Substitutions in a minibinder against a phage protein

The target is a phage protein from Eubacteriales.

Target sequence: MSILTKINRTNELKIALTSILKQVHSKAYYRKAPAKTDYPYLTYYLRHTKDGHQYDYFWEVHVWTRDIKLAEELADNIEGFDKCSYKDYYQTFDIDLESRNNVEDEDKEIQHIVLLFNLTYFDVKG

Starting binder sequence: GAIEEFANAVKNFDKEDLEEIIKGRKPMLKEAQKEYKKNGSKEIKDYVHILKEMIKIAKQLIAQQ

The two are predicted to dock like this:
């Protein structure tokens, strides 16, 4: 029996996704940035999507800035993960971009871009 | 290998993230050590070593902050 079958997959996925986003910007957080975090920063959400045949995740990445040019540059870099794969000791997954949208905020100075990805999981053993 | 991949993955993590990693890895290490005493396989022995090194790296990175 593989000892790896007792791994918290969500926790390992969060470590991986945080590592990926920190390649783009150091302030990258699951769900919510700490209070008083200065712009720019990144947040992300995970939603497990289950088909009876496979485990997939919907990965929602949010860019928060006060500068539209910076928001677009960060989003361009994040979009670069499209068609990439990630692998570590615990997991392998493919990253596929589904959409990218600018989101209007009540505060006109806040620039907010949302990127939606599908993550397709594989067994580490292949 | 796996230890180097982990070090690269977490090198830019802040203290709070690294502390959460240590908190998660410690139960994994205890379970692996228990399984090693039961079975004694090289695969489990290597995994115990990998987990110890991951925890060590996270602690070293915290100390550098």
């Amino acid at each position: 029996m593989s000892i790896l079958t007792k791994i918290n997959r969500t926790n390992e996925l969060k470590i991986a996704l945080t590592s990926i986003l920190k390649q783009v910007h150091s302030k990258a957080y699951y769900r919510k940035a700490p209070a008083k975090t200065d712009y720019p920063y990144l947040t992300y959400y995970l939603r497990h999507t289950k088909d009876g045949h496979q485990y997939d995740y919907f990965w929602e990445v949010h860019v928060w800035t006060r500068d539209i040019k910076l928001a677009e540059e960060l989003a361009d870099n994040i979009e670069g993960f499209d068609k990439c794969s990630y692998k570590d000791y615990y997991q392998t997954f493919d990253i596929d971009l589904e959409s990218r949208n600018n989101v209007e905020d009540e505060d006109k100075e806040i620039q907010h871009i949302v990127l939606l990805f599908n993550l397709t999981y594989f067994d580490v053993k292949g | 290998g796996a230890i180097e991949e982990f070090a690269n993955a977490v090198k830019n993590f802040d203290k709070e993230d690294l502390e959460e990693i240590i908190k998660g890895r410690k139960p994994m290490l205890k379970e692996a050590q228990k399984e090693y005493k039961k079975n004694g396989s090289k695969e489990i022995k290597d995994y115990v070593h990998i987990l110890k090194e991951m925890i060590k790296i996270a602690k070293q990175l915290i100390a550098q902050q």

Every structure and every effect on binding described here comes from computation, not from experiment.

The first mutant combines A2L and D14E. Binder A2, in helix 1, rests against target Y89, while D14, in a loop, only grazes target Y29. Predicted binding is far weaker, so the starting design remains the parent sequence, the one on which the next mutant is built. The mutant cannot be placed reliably on the target, and the loss cannot be assigned to either substitution.

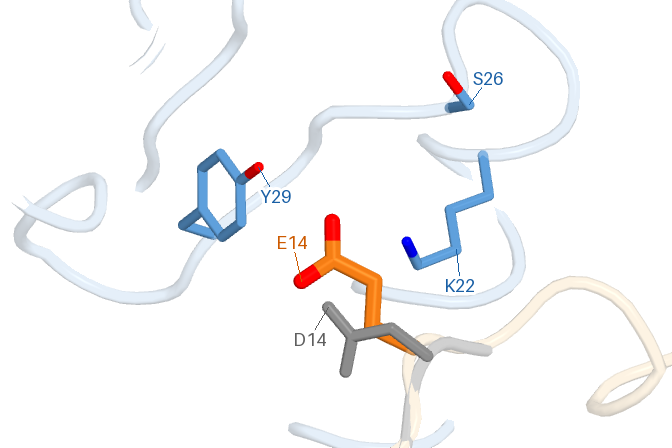
D14E is laid onto the parent's pose, with the old side chain in gray, the new one in orange, and target K22, S26 and Y29 in blue. In every panel, a dashed line is a polar contact in that particular model; the text follows the consensus of the predictions, so the two can differ.

Next come V10A in helix 1 and L51F in helix 3. Binder V10 lightly brushes target I15, and L51 does the same to target Y90. The pair is predicted to diminish binding greatly and is dropped. No dependable bound arrangement emerges. Shrinking one hydrophobic side chain while enlarging another may disturb the packing between the binder's own helices.

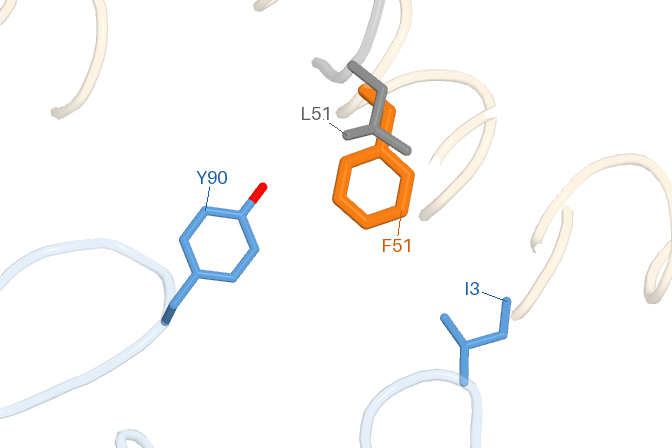
Binder substitution L51F is shown with target I3 and Y90.

M54R puts a positive charge in helix 3, where the methionine makes marginal contact with target Y90. Computed binding goes down sharply, and the parent sequence stays. With no trustworthy model of the complex, contacts offer no explanation, though arginine may be a poor substitute in nonpolar surroundings.

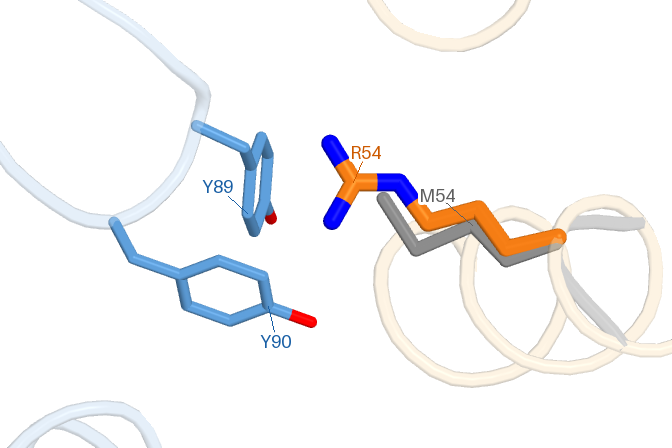
M54R is laid onto the parent's pose beside target Y89 and Y90.

E35N and Y47F are made together. Binder E35, in helix 2, lies against target I3. Binder Y47, in helix 3, nestles among target I3, L4, Y89 and Y90 and hydrogen bonds to Y90. This mutant is predicted to be very harmful to binding and is set aside. Its position on the target is uncertain. Removing either the glutamate's charge or the tyrosine's hydroxyl could be responsible.

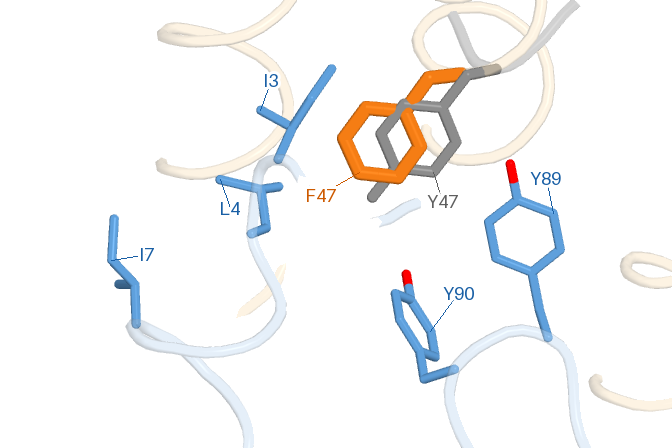
Y47F appears among target I3, L4, I7, Y89 and Y90.

Another mutant pairs A2L with E31D. Binder A2 touches target Y89, and E31, in helix 2, lies along target K6 and forms a salt bridge with it. Predicted binding is much weaker, and neither change is kept. L2 still meets target Y89, but the binder shifts: D31 contacts target I3 instead of K6, and binder I50 leaves target Y89. The shorter acid may fail to reach the lysine, or the bulkier leucine may push the binder aside.

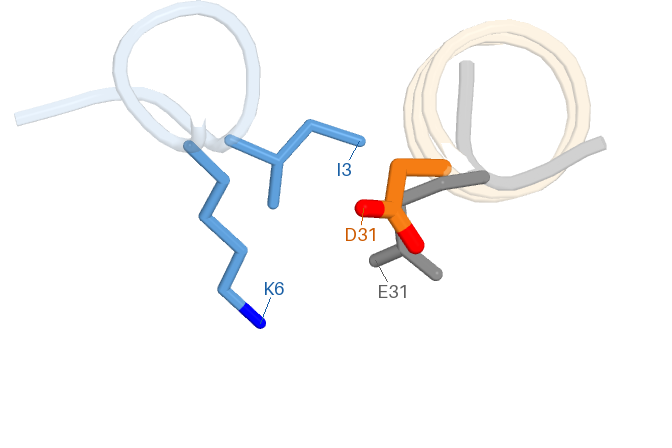
E31D is drawn with target I3 and K6.

M28N is then combined with Y47F. Binder M28, in helix 2, sits against target I7 and Y90, the tyrosine to which binder Y47 hydrogen bonds. Computed binding goes far down, leaving the parent sequence in place. No convincing complex is found. Both substitutions could weaken the fit around target Y90, and since Y47F again has a partner, its own effect is unknown.

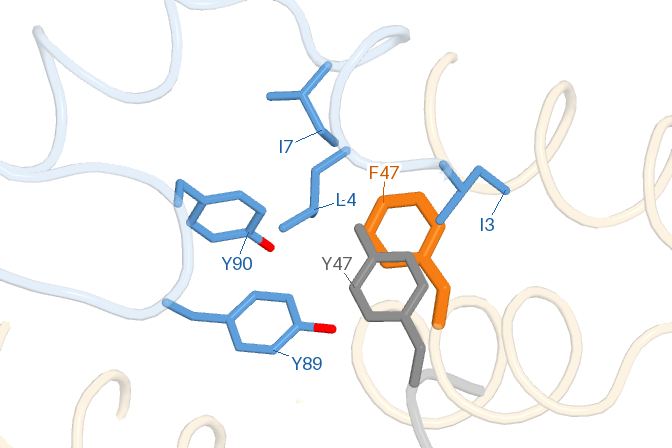
Y47F is seen with target I3, L4, I7, Y89 and Y90.

Y47E, on its own, replaces the ring that contacts target I3, L4, Y89 and Y90 with an acidic side chain. The substitution is predicted to be harmless, leaving binding about the same, and is not adopted. E47 touches and hydrogen bonds to target T5 and Y89. Binder E20 gains a salt bridge to target K14, and binder I44 and M54 settle against target L4 and Y90, respectively, while the bridge from binder E31 to target K6 is lost. The new interactions seem to compensate for the missing ring.

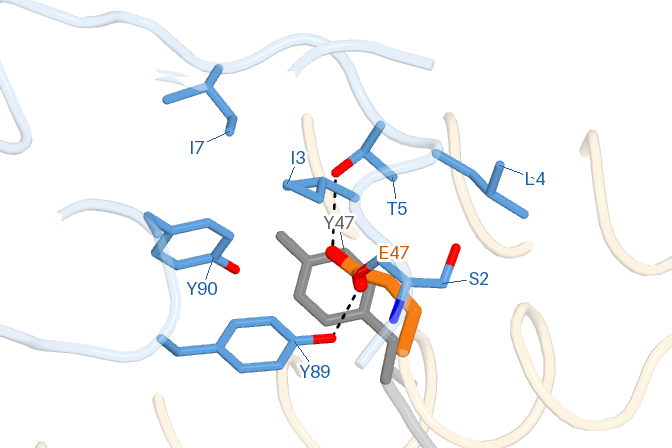
Y47E is shown with nearby target residues, including I3, L4, T5, Y89 and Y90.

D17Q changes a helix 2 aspartate that only skims target T18 and K22. It is predicted to boost binding, and this mutant becomes the parent sequence. Q17 hydrogen bonds to target K22 and to the backbone of target A28, and binder N12 gains a backbone hydrogen bond with target K22. Glutamine is longer than aspartate and can donate as well as accept hydrogen bonds, which probably lets it engage partners the acid could not.

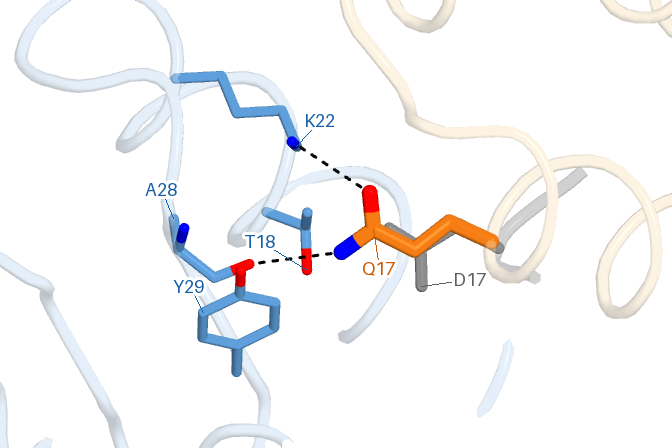
D17Q is drawn beside target T18, K22, A28 and Y29.

A32G removes a helix 2 methyl group that is in faint contact with target I3. Predicted binding is far weaker than for the new parent sequence, so alanine stays. G32 has no lasting contact with the target. Binder Y47 loses both its packing and its hydrogen bond with target Y90, although binder M54 now meets that ring. Glycine tends to destabilize helices, and a looser helix 2 could explain these effects at a distance.

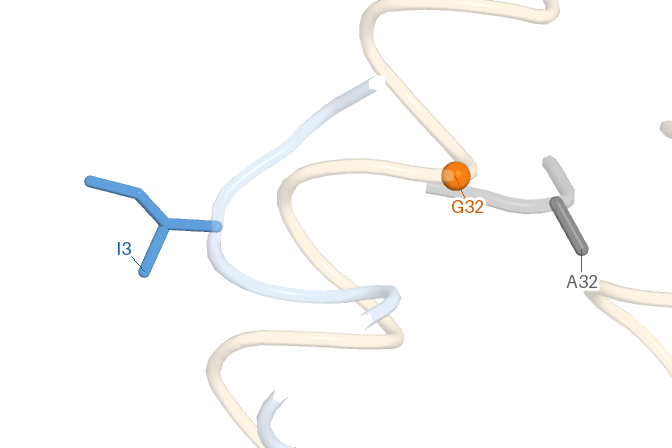
A32G appears with target I3.

M54R is now made in the parent sequence carrying Q17, where M54 still only brushes target Y90. It is predicted to diminish binding severely and is discarded. R54 lies against target Y90 and forms a salt bridge with target E12, but binder R25 and M28 lose their packing with Y90, and binder Y47 leaves target Y89. Binder E5 hydrogen bonds to the backbone of target Y89 while pressing against the like-charged target D88. The new salt bridge apparently cannot pay for this rearrangement.

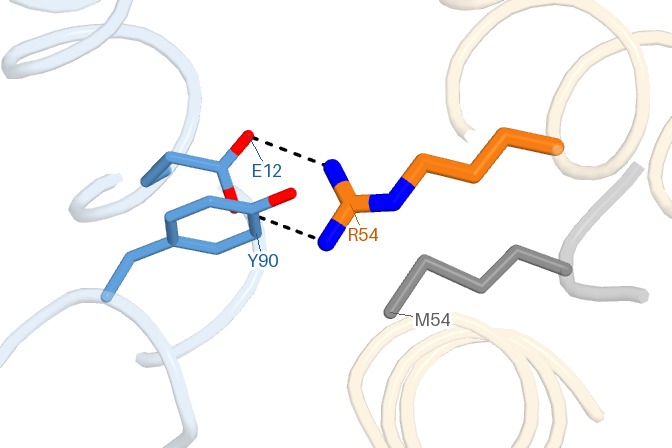
M54R is shown with target E12 and Y90.

M28E and E35D both alter helix 2, where M28 contacts target Y90 and E35 contacts target I3. Computed binding goes down, and the pair is not retained. D35 forms a salt bridge with target K6, but E28 sits near the negative charge of target E12, and binder Y47 loses its hydrogen bond to target Y90. Trading nonpolar packing for charge repulsion is a plausible cause, though neither substitution is tested alone.

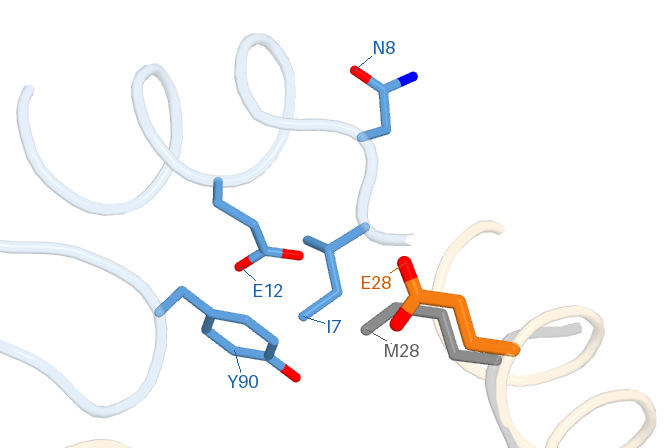
M28E is drawn among target I7, N8, E12 and Y90.

The next mutant carries A9T and Y47I. Binder A9, in helix 1, has a backbone hydrogen bond with target S19, and Y47 spans target I3, L4, Y89 and Y90. The combination is predicted to be highly harmful and is left behind. T9 keeps the backbone bond, whereas I47 reaches only target L4. Binder M28 moves from target Y90 to N8, and binder E5 meets target D88 and the Y89 backbone. Isoleucine may offer neither the reach of tyrosine nor the hydrogen bonds of glutamate, but A9T could also contribute.

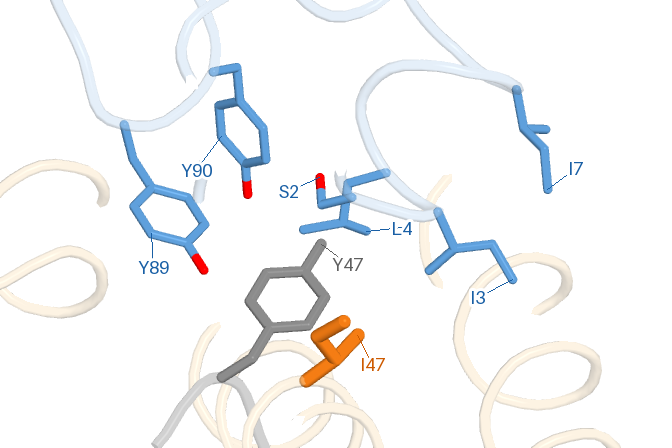
Y47I is seen with target residues including I3, L4, I7, Y89 and Y90.

A2P places proline near the start of helix 1, where alanine leans on target Y89. Predicted binding is much weaker, so A2 is kept. P2 still touches target Y89, but binder M28 and Y47 both lose hold of target Y90. Binder M54 contacts that ring instead, and binder E5 hydrogen bonds to the backbone of target Y89. Proline's rigid ring may change how the binder sits over the two tyrosines.

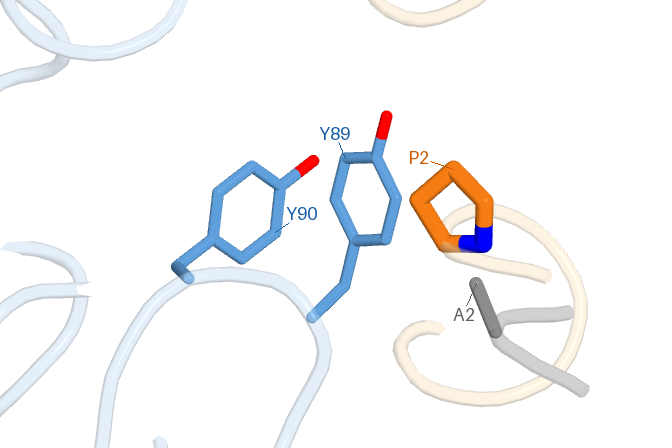
A2P is shown beside target Y89 and Y90.

G24A adds a methyl group at a helix 2 position with no persistent target contact. Computed binding goes down steeply, and glycine remains. A24 just reaches target N11, while binder R25 and M28 come away from target Y90 and binder Y47 from target Y89. Binder E5 gains contacts with target D88 and Y89, and binder M54 with target Y90. Glycine may allow a close approach that even a methyl group obstructs.

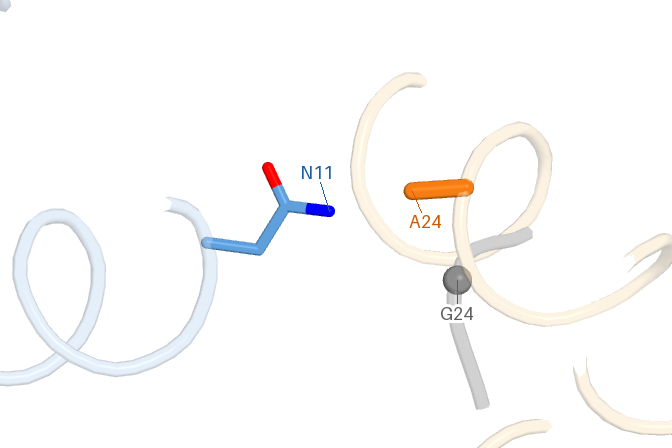
G24A appears next to target N11.

E5Q and R25K are introduced together. Binder E5, in helix 1, hardly contacts target D88 and Y89, while R25, in helix 2, forms a salt bridge with target E12 and rests on target Y90. Predicted binding is stronger, and both substitutions enter the parent sequence. Q5 fits against target D88 and hydrogen bonds to the backbone of target K87. K25 keeps the salt bridge but not the tyrosine contact, and binder A9 loses its backbone bond with target S19. Removing a negative charge beside target D88 may help, although the credit cannot be divided between the two changes.

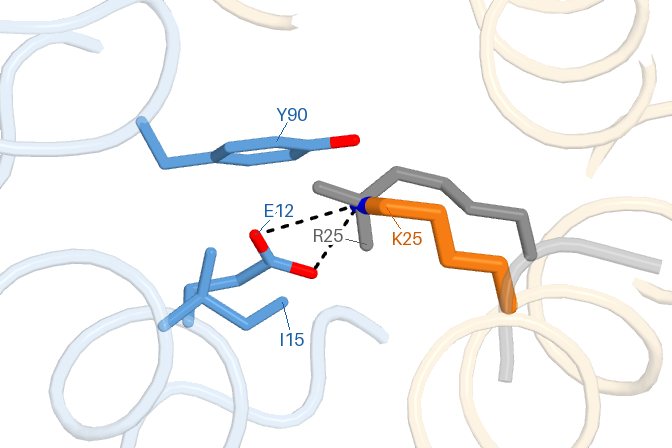
R25K is drawn with target E12, I15 and Y90.

F13L changes a binder loop residue whose ring lies across target I15, T18, S19 and K22. It is predicted to diminish binding greatly and is not carried forward. The mutant has no reliable placement on the target. Leucine is also hydrophobic, but it probably cannot cover this stretch of target helix as a broad, flat ring does.

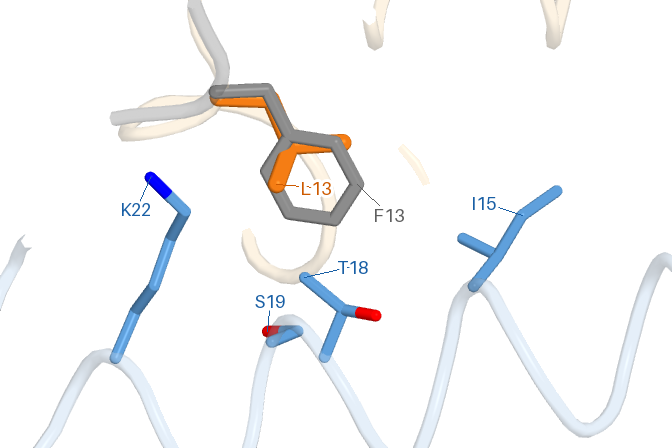
F13L is shown with target I15, T18, S19 and K22.

The best design overall carries E5Q, D17Q and R25K. Its predicted binding is far stronger than that of the starting design, and its interface is modelled with confidence.

Final binder sequence: GAIEQFANAVKNFDKEQLEEIIKGKKPMLKEAQKEYKKNGSKEIKDYVHILKEMIKIAKQLIAQQ

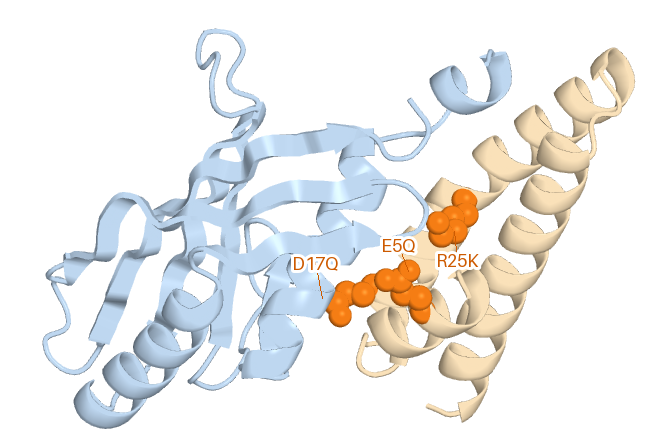
The whole final complex has the target in pale blue and the binder in pale orange, with the side chains changed by E5Q, D17Q and R25K as orange spheres.

The predictions favor a binder that covers two parts of this target. Along the target helix bearing E12, I15, T18, S19 and K22, they favor an aromatic ring at binder position 13, supported in the model by the nonpolar binder I21 against target I15. Glutamine at binder position 17 reaches target K22 and the A28 backbone, and a positive side chain at position 25 pairs with target E12. Around target Y89 and Y90, the favored binder has a small alanine at position 2, nonpolar M28 and I50, and a neutral amide at position 5 beside target D88. Binder position 47 appears to suit a side chain that both packs and hydrogen bonds, with tyrosine and glutamate faring about equally in the starting design.

The predictions disfavor proline at binder position 2, leucine at 13, alanine in place of G24, glycine in place of A32, and arginine at 54. The last three show that residues with little target contact can still matter greatly. With less certainty, because the evidence comes from paired substitutions, they also argue against placing acidic side chains next to target E12 or D88.